Substitutions in a minibinder designed against GreA

The target is transcription elongation factor GreA.

Target sequence: MTEKVKLTKTGYQKLQEELRDLIDNQRAEIKVQLAEARAQGDLSENADYDAARTRQAEVEGRIIEIEGILNWCEVIEDSPKNSKKIGLGSIVKIKIIASGEIETYMITGTTEADPIDNKISNICPLGMALIGKKVGDVVDVKTKVPYNVEVIEISINK

Starting binder sequence: SIREIYELLLRQLEEVLRQFLKRLSLMGVDPEDIEKVRERLEKEKEKIVKRARELKREGELSPPYRRYFMRRFKDAARAEFRALQ

The predicted pose of the binder on its target:
Amino acid sequence: MTEKVKLTKTGYQKLQEELRDLIDNQRAEIKVQLAEARAQGDLSENADYDAARTRQAEVEGRIIEIEGILNWCEVIEDSPKNSKKIGLGSIVKIKIIASGEIETYMITGTTEADPIDNKISNICPLGMALIGKKVGDVVDVKTKVPYNVEVIEISINK
Amino acid sequence: SIREIYELLLRQLEEVLRQFLKRLSLMGVDPEDIEKVRERLEKEKEKIVKRARELKREGELSPPYRRYFMRRFKDAARAEFRALQ
Repeated sequence: MTEKVKLTKTGYQKLQEELRDLIDNQRAEIKVQLAEARAQGDLSENADYDAARTRQAEVEGRIIEIEGILNWCEVIEDSPKNSKKIGLGSIVKIKIIASGEIETYMITGTTEADPIDNKISNICPLGMALIGKKVGDVVDVKTKVPYNVEVIEISINK
Repeated sequence: SIREIYELLLRQLEEVLRQFLKRLSLMGVDPEDIEKVRERLEKEKEKIVKRARELKREGELSPPYRRYFMRRFKDAARAEFRALQ
């Protein structure tokens, strides 16, 4: 590559962590996934096996991609946190007022929403309530059982 | 130990289920729909636990198996979420 990829220190560290997980954990996990697909019997054998092989290719391709990035990147300074309004791509730490629980979400588009990974759409009640808010705002989320949250921290992490 | 792997799997399945259902509630999903999702995911959890117990008895349960079962359960939860959309 003639031009280096620019990463923040945080971004570099996240890629290192992803790489470690792919190599140390996901490779072994894929092997057992293949074994389970073979054990299930004929009705679903090809589909589950094909899914496992597709994931294997994705994992190995991602490893090569990350290794390339880390070997050829320029590390730059992180941006200041908590100075912006919440928008698409924001990572938001909130406090549920009634319980005191702290939750962290990434605000995404609808197709990227994934509650398992703490990704909420900008069109669900919580996402809509958070868009445009700043650190320190107390926000009323209008669900069937309404609740209040305080915005504790906002960041953007790519 | 194999027993420790099995017990960790049980705890992680319960925690993932609890957190996922809580997040659906915070996102505004109808409580009636959440209850149906809970029932289906409890059945998937039971299938995983049954298979994990068999693997434990056979001496085959391992950290990669635990991670596979966790991914399988998380993917089932994701499928439930997509069906709600």

All structures and outcomes described here come from computational prediction, and none is an experimental measurement.

The first design combines M27E, in the binder's first helix, with D30S in the following loop. Judged against the starting binder, its predicted hold on the target is far looser. No reliable bound arrangement emerges, so only the old contacts can guide us. M27 rests against the target's P115, I120 and C124, while D30 forms a salt bridge with the target's K144. Putting a charge in a nonpolar patch and removing a charge pair could each be costly. The starting binder remains the current lead.

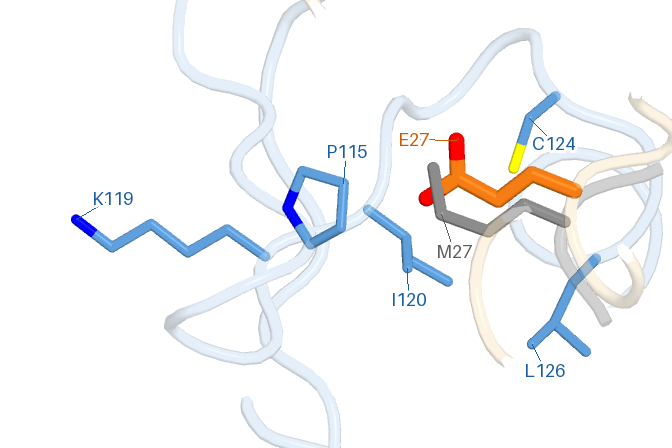
M27E near the target's P115, I120 and C124, with the old side chain gray, the new one orange and target residues blue. Here and below, any dashes link polar atoms that lie close in one sampled model; the text goes by what most predictions agree on, which may be fewer bonds.

Next come M27W and, in the third helix, R71W. Predicted affinity stays about level with the current lead, so neither is kept. W27 preserves the methionine's contacts, reaches the target's D114 and K119, and hydrogen bonds to its Y105. W71 gives up a salt bridge with the target's E29, but no longer holds a positive charge beside the target's R55. The binder's R67 now pairs with E29 instead. Gains and losses may cancel.

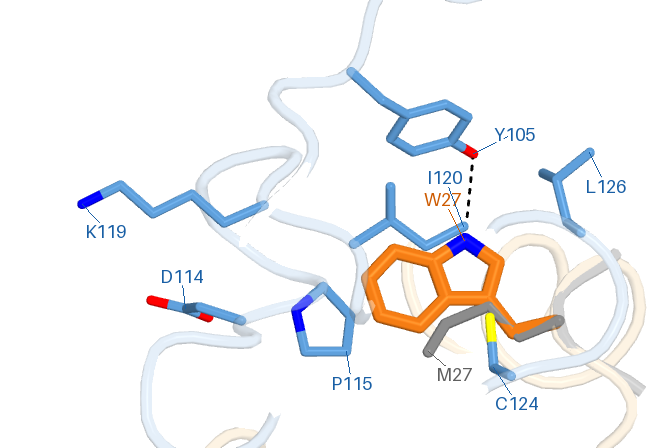
M27W among the target's Y105, D114, P115, K119, I120 and C124.

With R23F in the first helix and G28A in the loop, the binder is predicted to bind far less strongly than the current lead, and it cannot be placed with confidence. R23 hydrogen bonds to the target's N118 and to the backbone of its P115 and I116, which phenylalanine's side chain cannot do. G28 only grazes the target's P125 and T143, but glycine permits backbone shapes that alanine resists. Either substitution could be responsible.

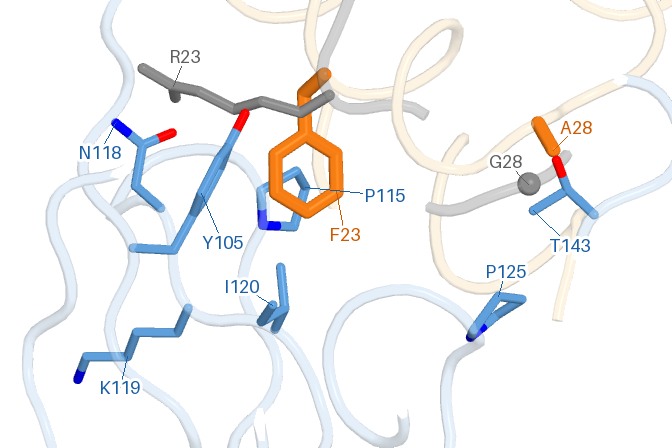
R23F and G28A with the target's Y105, P115, N118, P125 and T143.

R23Y, paired with F81Y in the third helix, pushes predicted binding downward. Y23 lies against the target's Y105 and P115 and hydrogen bonds to the backbone of its K119, but the arginine's hydrogen bonds are gone. The binder's Q19 takes over those to P115 and N118. Meanwhile Y81 loses the target's A113, and the binder's F20 and A77 both leave the target's I116. The new polar contacts apparently fail to repay the disturbed packing.

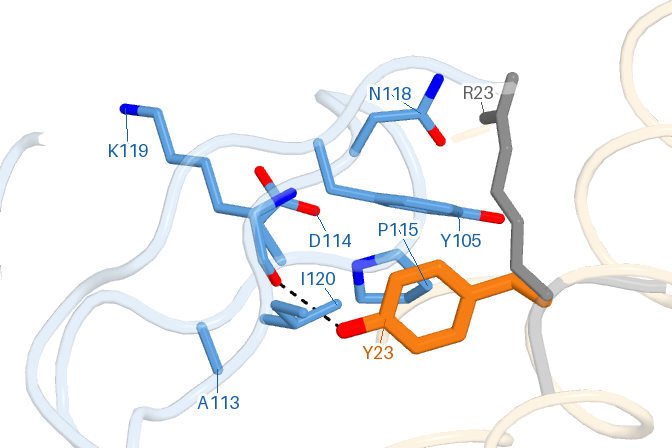
R23Y beside the target's Y105, P115, N118 and K119.

The next design carries M27L and, in the third helix, R67Q. Its modelled grip is looser than the current lead's. L27 keeps the target's P115 and I120 and trades C124 for L126, so its surroundings remain nonpolar. Q67 loses the contacts that arginine makes with the target's N25 and E29. Losing a long, positive side chain near a glutamate is a plausible cost, although the leucine may contribute too.

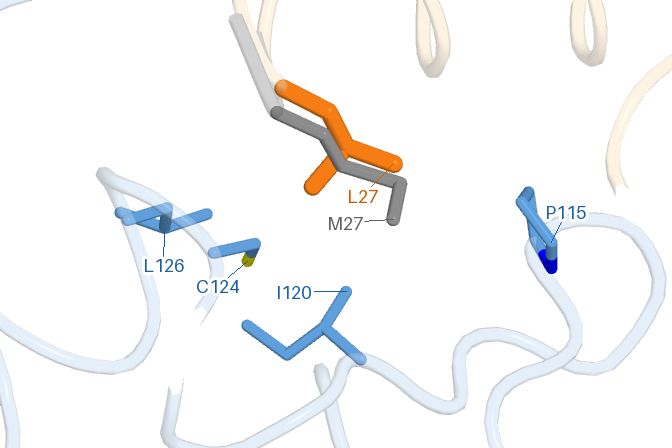
M27L with the target's P115, I120, C124 and L126.

For F20W in the first helix and Y68F in the third, predicted affinity falls below the current lead's. W20 still touches the target's P115 and I116, and F68 still touches its V32, Q33 and E36. The binder's L24 even draws closer to P115. The contacts do not explain the decline: keeping the same neighbors need not mean fitting them equally well.

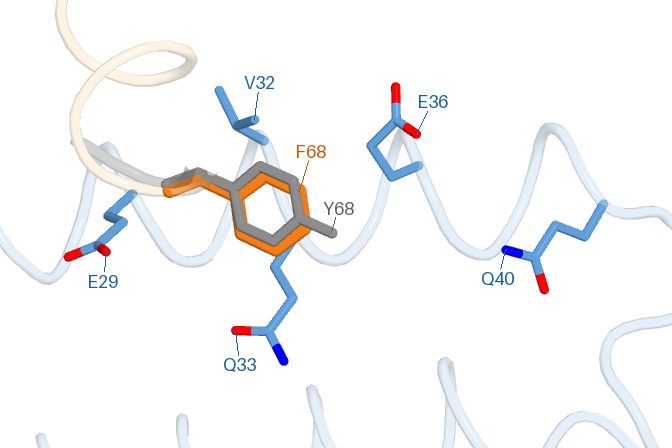
Y68F beside the target's V32, Q33 and E36.

F81N, tried alone, is predicted to bind less strongly than the current lead. Phenylalanine covers the target's A113 and P115, whereas the smaller, polar asparagine reaches only P115. Closer contact between the binder's D30 and the target's K144 does not make up the difference. Both Y81 and N81 lose A113, suggesting that this spot suits a large side chain without a polar tip.

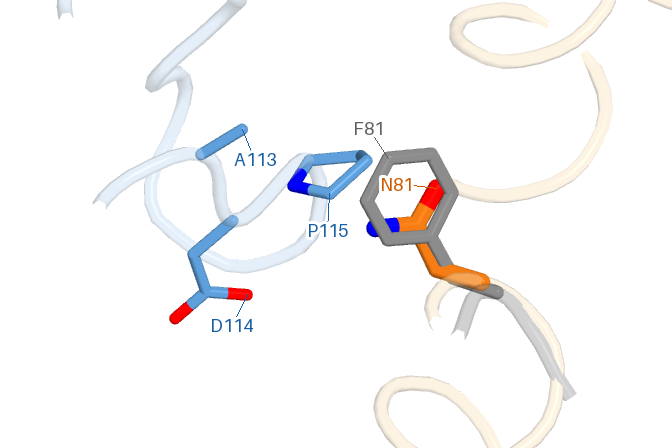
F81N near the target's A113, D114 and P115.

The single substitution R23K pushes predicted binding upward and gives a new current lead. Lysine retains the contacts with the target's Y105 and P115, along with hydrogen bonds to N118 and the P115 backbone. It drops the bond to the I116 backbone, so the contacts alone do not explain the gain. Unlike the aromatic rings tried here, lysine preserves a flexible, positive hydrogen bond donor, and its smaller tip may fit more comfortably.

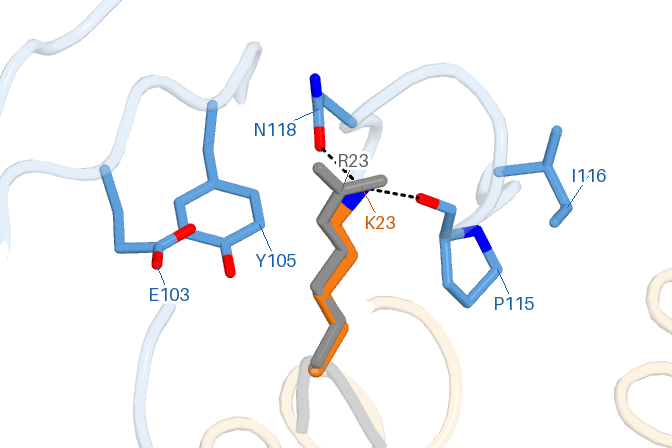
R23K with the target's Y105, P115, I116 and N118.

On this K23 background come L24M in the first helix and R78K in the third. Against the current lead, the predicted hold is looser. M24 sits more fully on the target's P115 than leucine does, and K78 retains the salt bridges to the target's D114 and D117. However, the binder's K23 loses its hydrogen bond to the P115 backbone, and its M27 leaves the target's C124. Methionine may crowd its neighbors, or lysine may be a poorer partner for the aspartates.

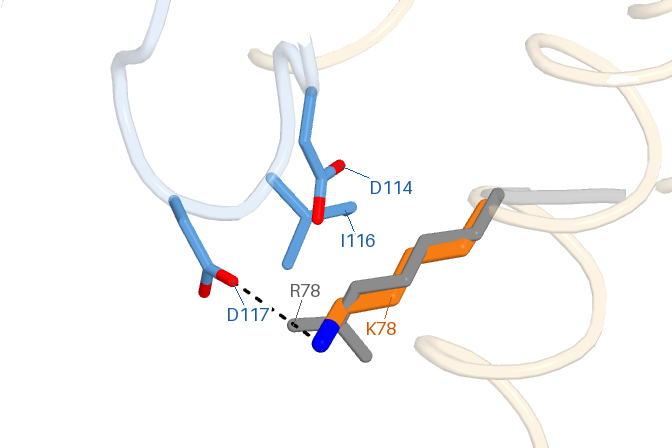
R78K beside the target's D114, I116 and D117.

With Q19R in the first helix and K74Q in the third, predicted affinity is essentially unchanged, and the current lead stands. Q19 only brushes the target's E103, and R19 finds no lasting partner. Q74 leans on the target's I116 as lysine does, presumably through the carbon stem the two share.

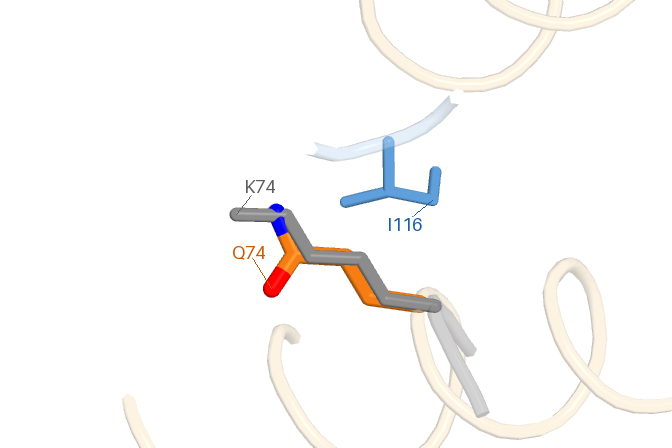
K74Q next to the target's I116.

R78F and F81E, both in the third helix, give a design expected to bind far less strongly than the current lead, with no trustworthy model of the complex. Phenylalanine cannot replace the salt bridges from R78 to the target's D114 and D117. Glutamate removes the ring covering the target's A113 and P115 and brings negative charge toward an already acidic loop. Both look like chemical mismatches, though their costs cannot be separated.

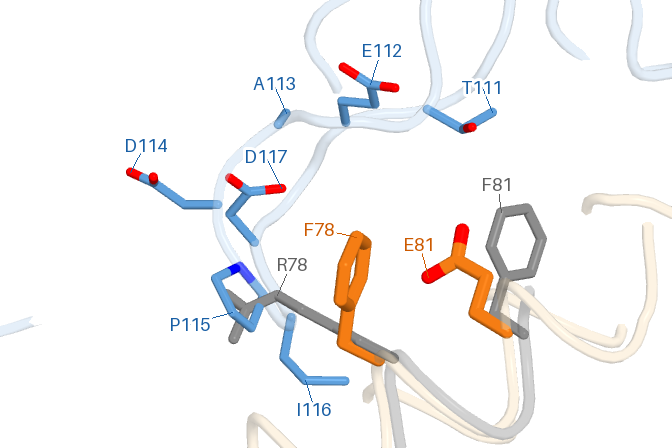
R78F and F81E along the target's A113, D114, P115, I116 and D117.

Another third-helix pair, K74E and A79R, moves predicted binding little either way and is not carried forward. E74 still touches the target's I116 despite the reversed charge, and position 79 makes no sustained contact as alanine or arginine. Together with the glutamine variant, this suggests that charge matters little at position 74.

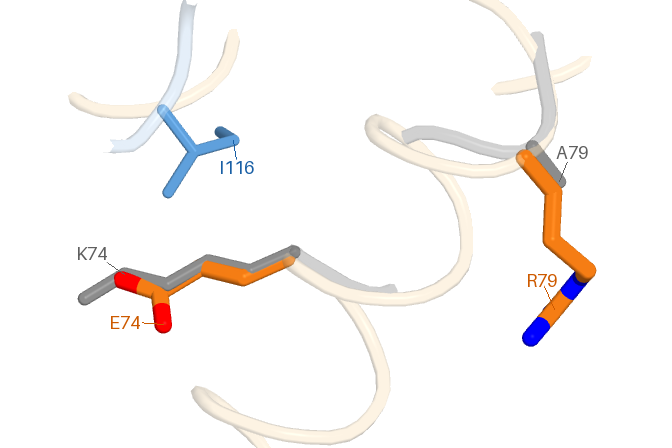
K74E and A79R with the target's I116.

The next design joins M27I with K45Q in the second helix. Its predicted hold is firmer than the current lead's, and both substitutions are kept. I27 stays against the target's I120 and C124 while releasing P115. Position 45 has no consistent target contact before or after. A compact, branched side chain may suit the nonpolar patch, but an indirect effect of K45Q cannot be excluded.

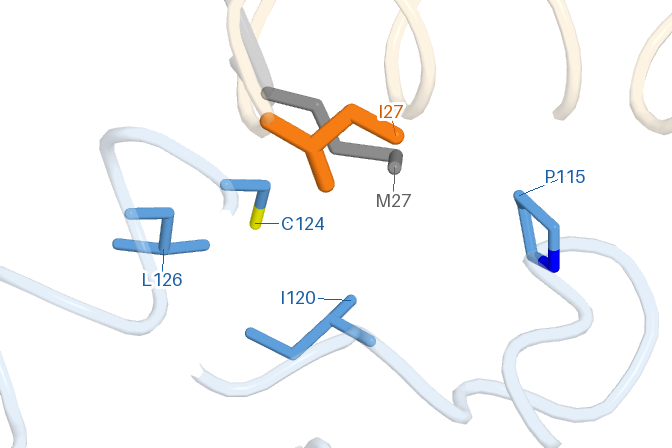
M27I with the target's P115, I120, C124 and L126.

For L24V, together with P31A in the second helix, predicted affinity is diminished relative to the current lead. V24 makes fuller contact with the target's P115, while A31 loses proline's faint touch on the target's K144. The binder's K23 again loses its hydrogen bond to the P115 backbone. That loss accompanies both substitutions at position 24, hinting that pressing on P115 from here disturbs the lysine, although neither is tested alone.

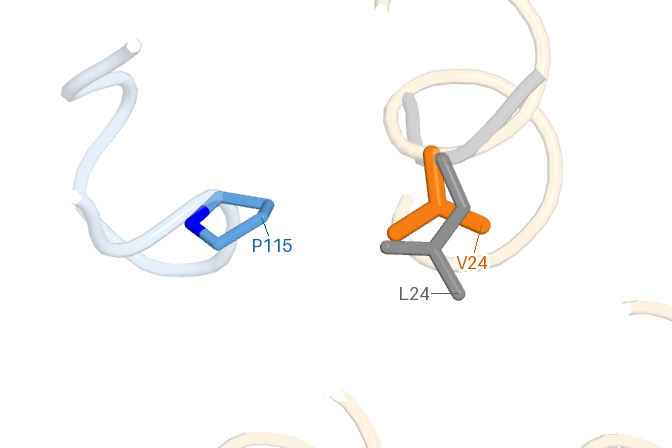
L24V beside the target's P115.

With I34V in the second helix and Y65N in the third, the binder is predicted to bind more strongly, and this design becomes the current lead. Position 34 has no regular contact with the target in either form. Y65 touches the target's V32 and E36, whereas N65 touches only V32. The contacts offer no clear reason for the gain or way to assign it, though a large ring at position 65 appears dispensable.

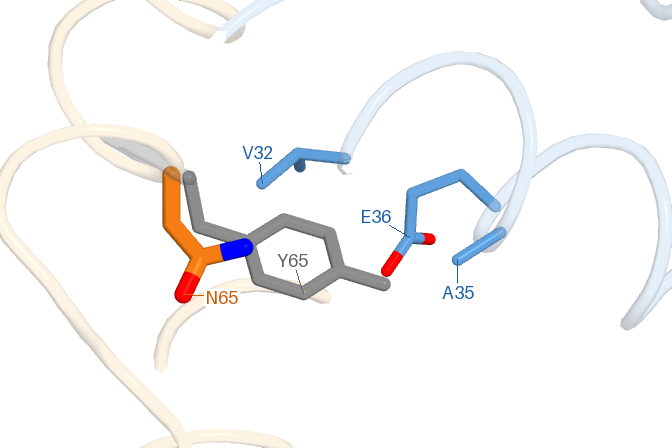
Y65N near the target's V32, A35 and E36.

V16I, in the first helix, leaves predicted binding about where it is and is not adopted. Both side chains merely skim the target's I116, so the extra carbon probably buries little surface. Elsewhere, the binder's R71 loses its close packing with the target's E29, at no evident net cost.

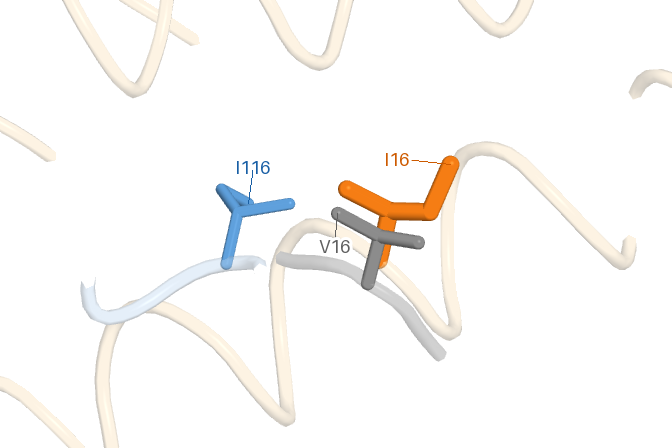
V16I near the target's I116.

The next design combines R51M in the second helix with Q85N at the binder's C terminus. Its modelled hold is neither clearly firmer nor looser, so the current lead stays. M51 loses the salt bridge to the target's E36, and N85 loses a marginal contact with its T110. The binder's P64, N65 and Y68 also pull away from the target's A28 and V32. A new backbone hydrogen bond between the binder's I27 and the target's L126 may compensate.

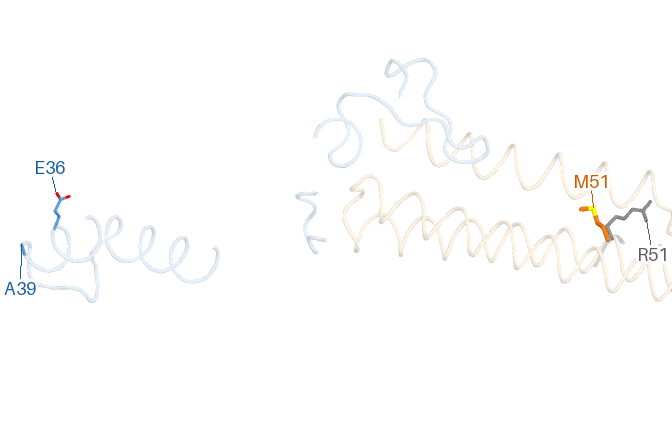
R51M with the target's E36 and A39.

With Y68H and R71Y in the third helix, predicted affinity roughly matches the current lead's, and neither is retained. H68 keeps the target's Q33 and hydrogen bonds to its D48, but leaves E29, V32 and E36. Y71 replaces the salt bridge to the target's E29 with hydrogen bonds to its E58 and the backbone of its R55. The binder's R51 also loses its salt bridge to E36. This helical surface of the target seems to accept different sets of contacts about equally well.

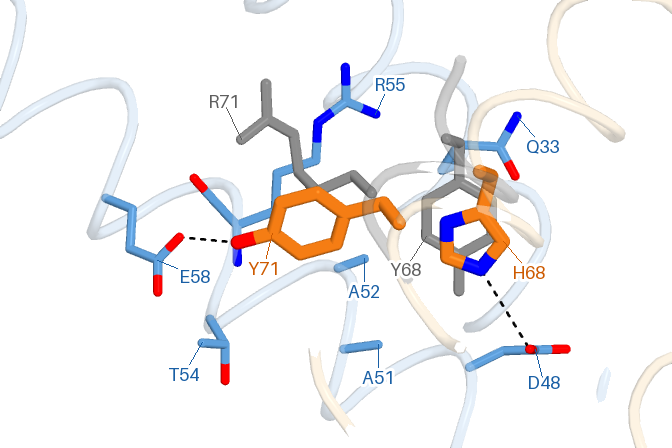
Y68H and R71Y among the target's Q33, D48, R55 and E58.

The best design overall carries R23K, M27I, I34V, K45Q and Y65N. It is predicted to bind far better than the starting binder, and its interface is modelled with confidence.

Final binder sequence: SIREIYELLLRQLEEVLRQFLKKLSLIGVDPEDVEKVRERLEKEQEKIVKRARELKREGELSPPNRRYFMRRFKDAARAEFRALQ

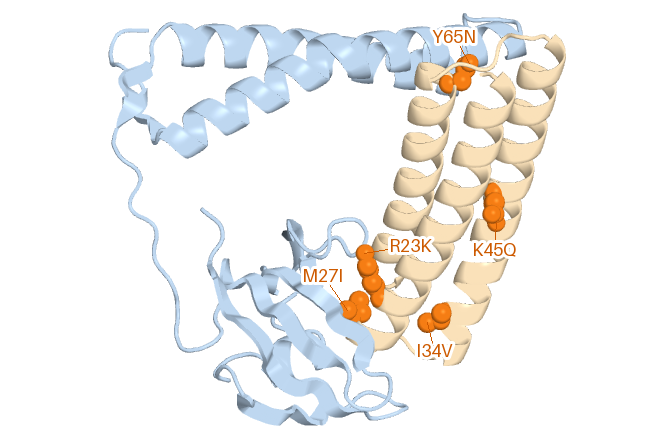
The final complex, with the target pale blue, the binder pale orange and side chains that differ from the start as orange spheres.

The predictions favor a binder that surrounds the target's loop from A113 to N118 with matching chemistry. Phenylalanines at binder positions 20 and 81 cover its nonpolar parts, arginine at 78 pairs with its aspartates, and lysine at 23 hydrogen bonds to N118 and the P115 backbone. Nearby, the favored design sets a hydrophobic isoleucine at 27 against the target's I120 and C124. It also retains the binder's K22 beside the target's E101 and E103, and the binder's L26 against the target's I96 and Y147, though neither position is varied.

On the target's helical surface the predictions are more permissive. The binder's R67 and Y68 seem worth keeping, while positions 51, 65 and 71 accept other side chains in the combinations tried, as does position 74 beside the target's I116. The predictions disfavor a small polar residue at 81 and, on the evidence of paired substitutions, aromatic rings at 23 or 78, negative charge at 27 or 81, and changes at 24 that may displace the binder's K23.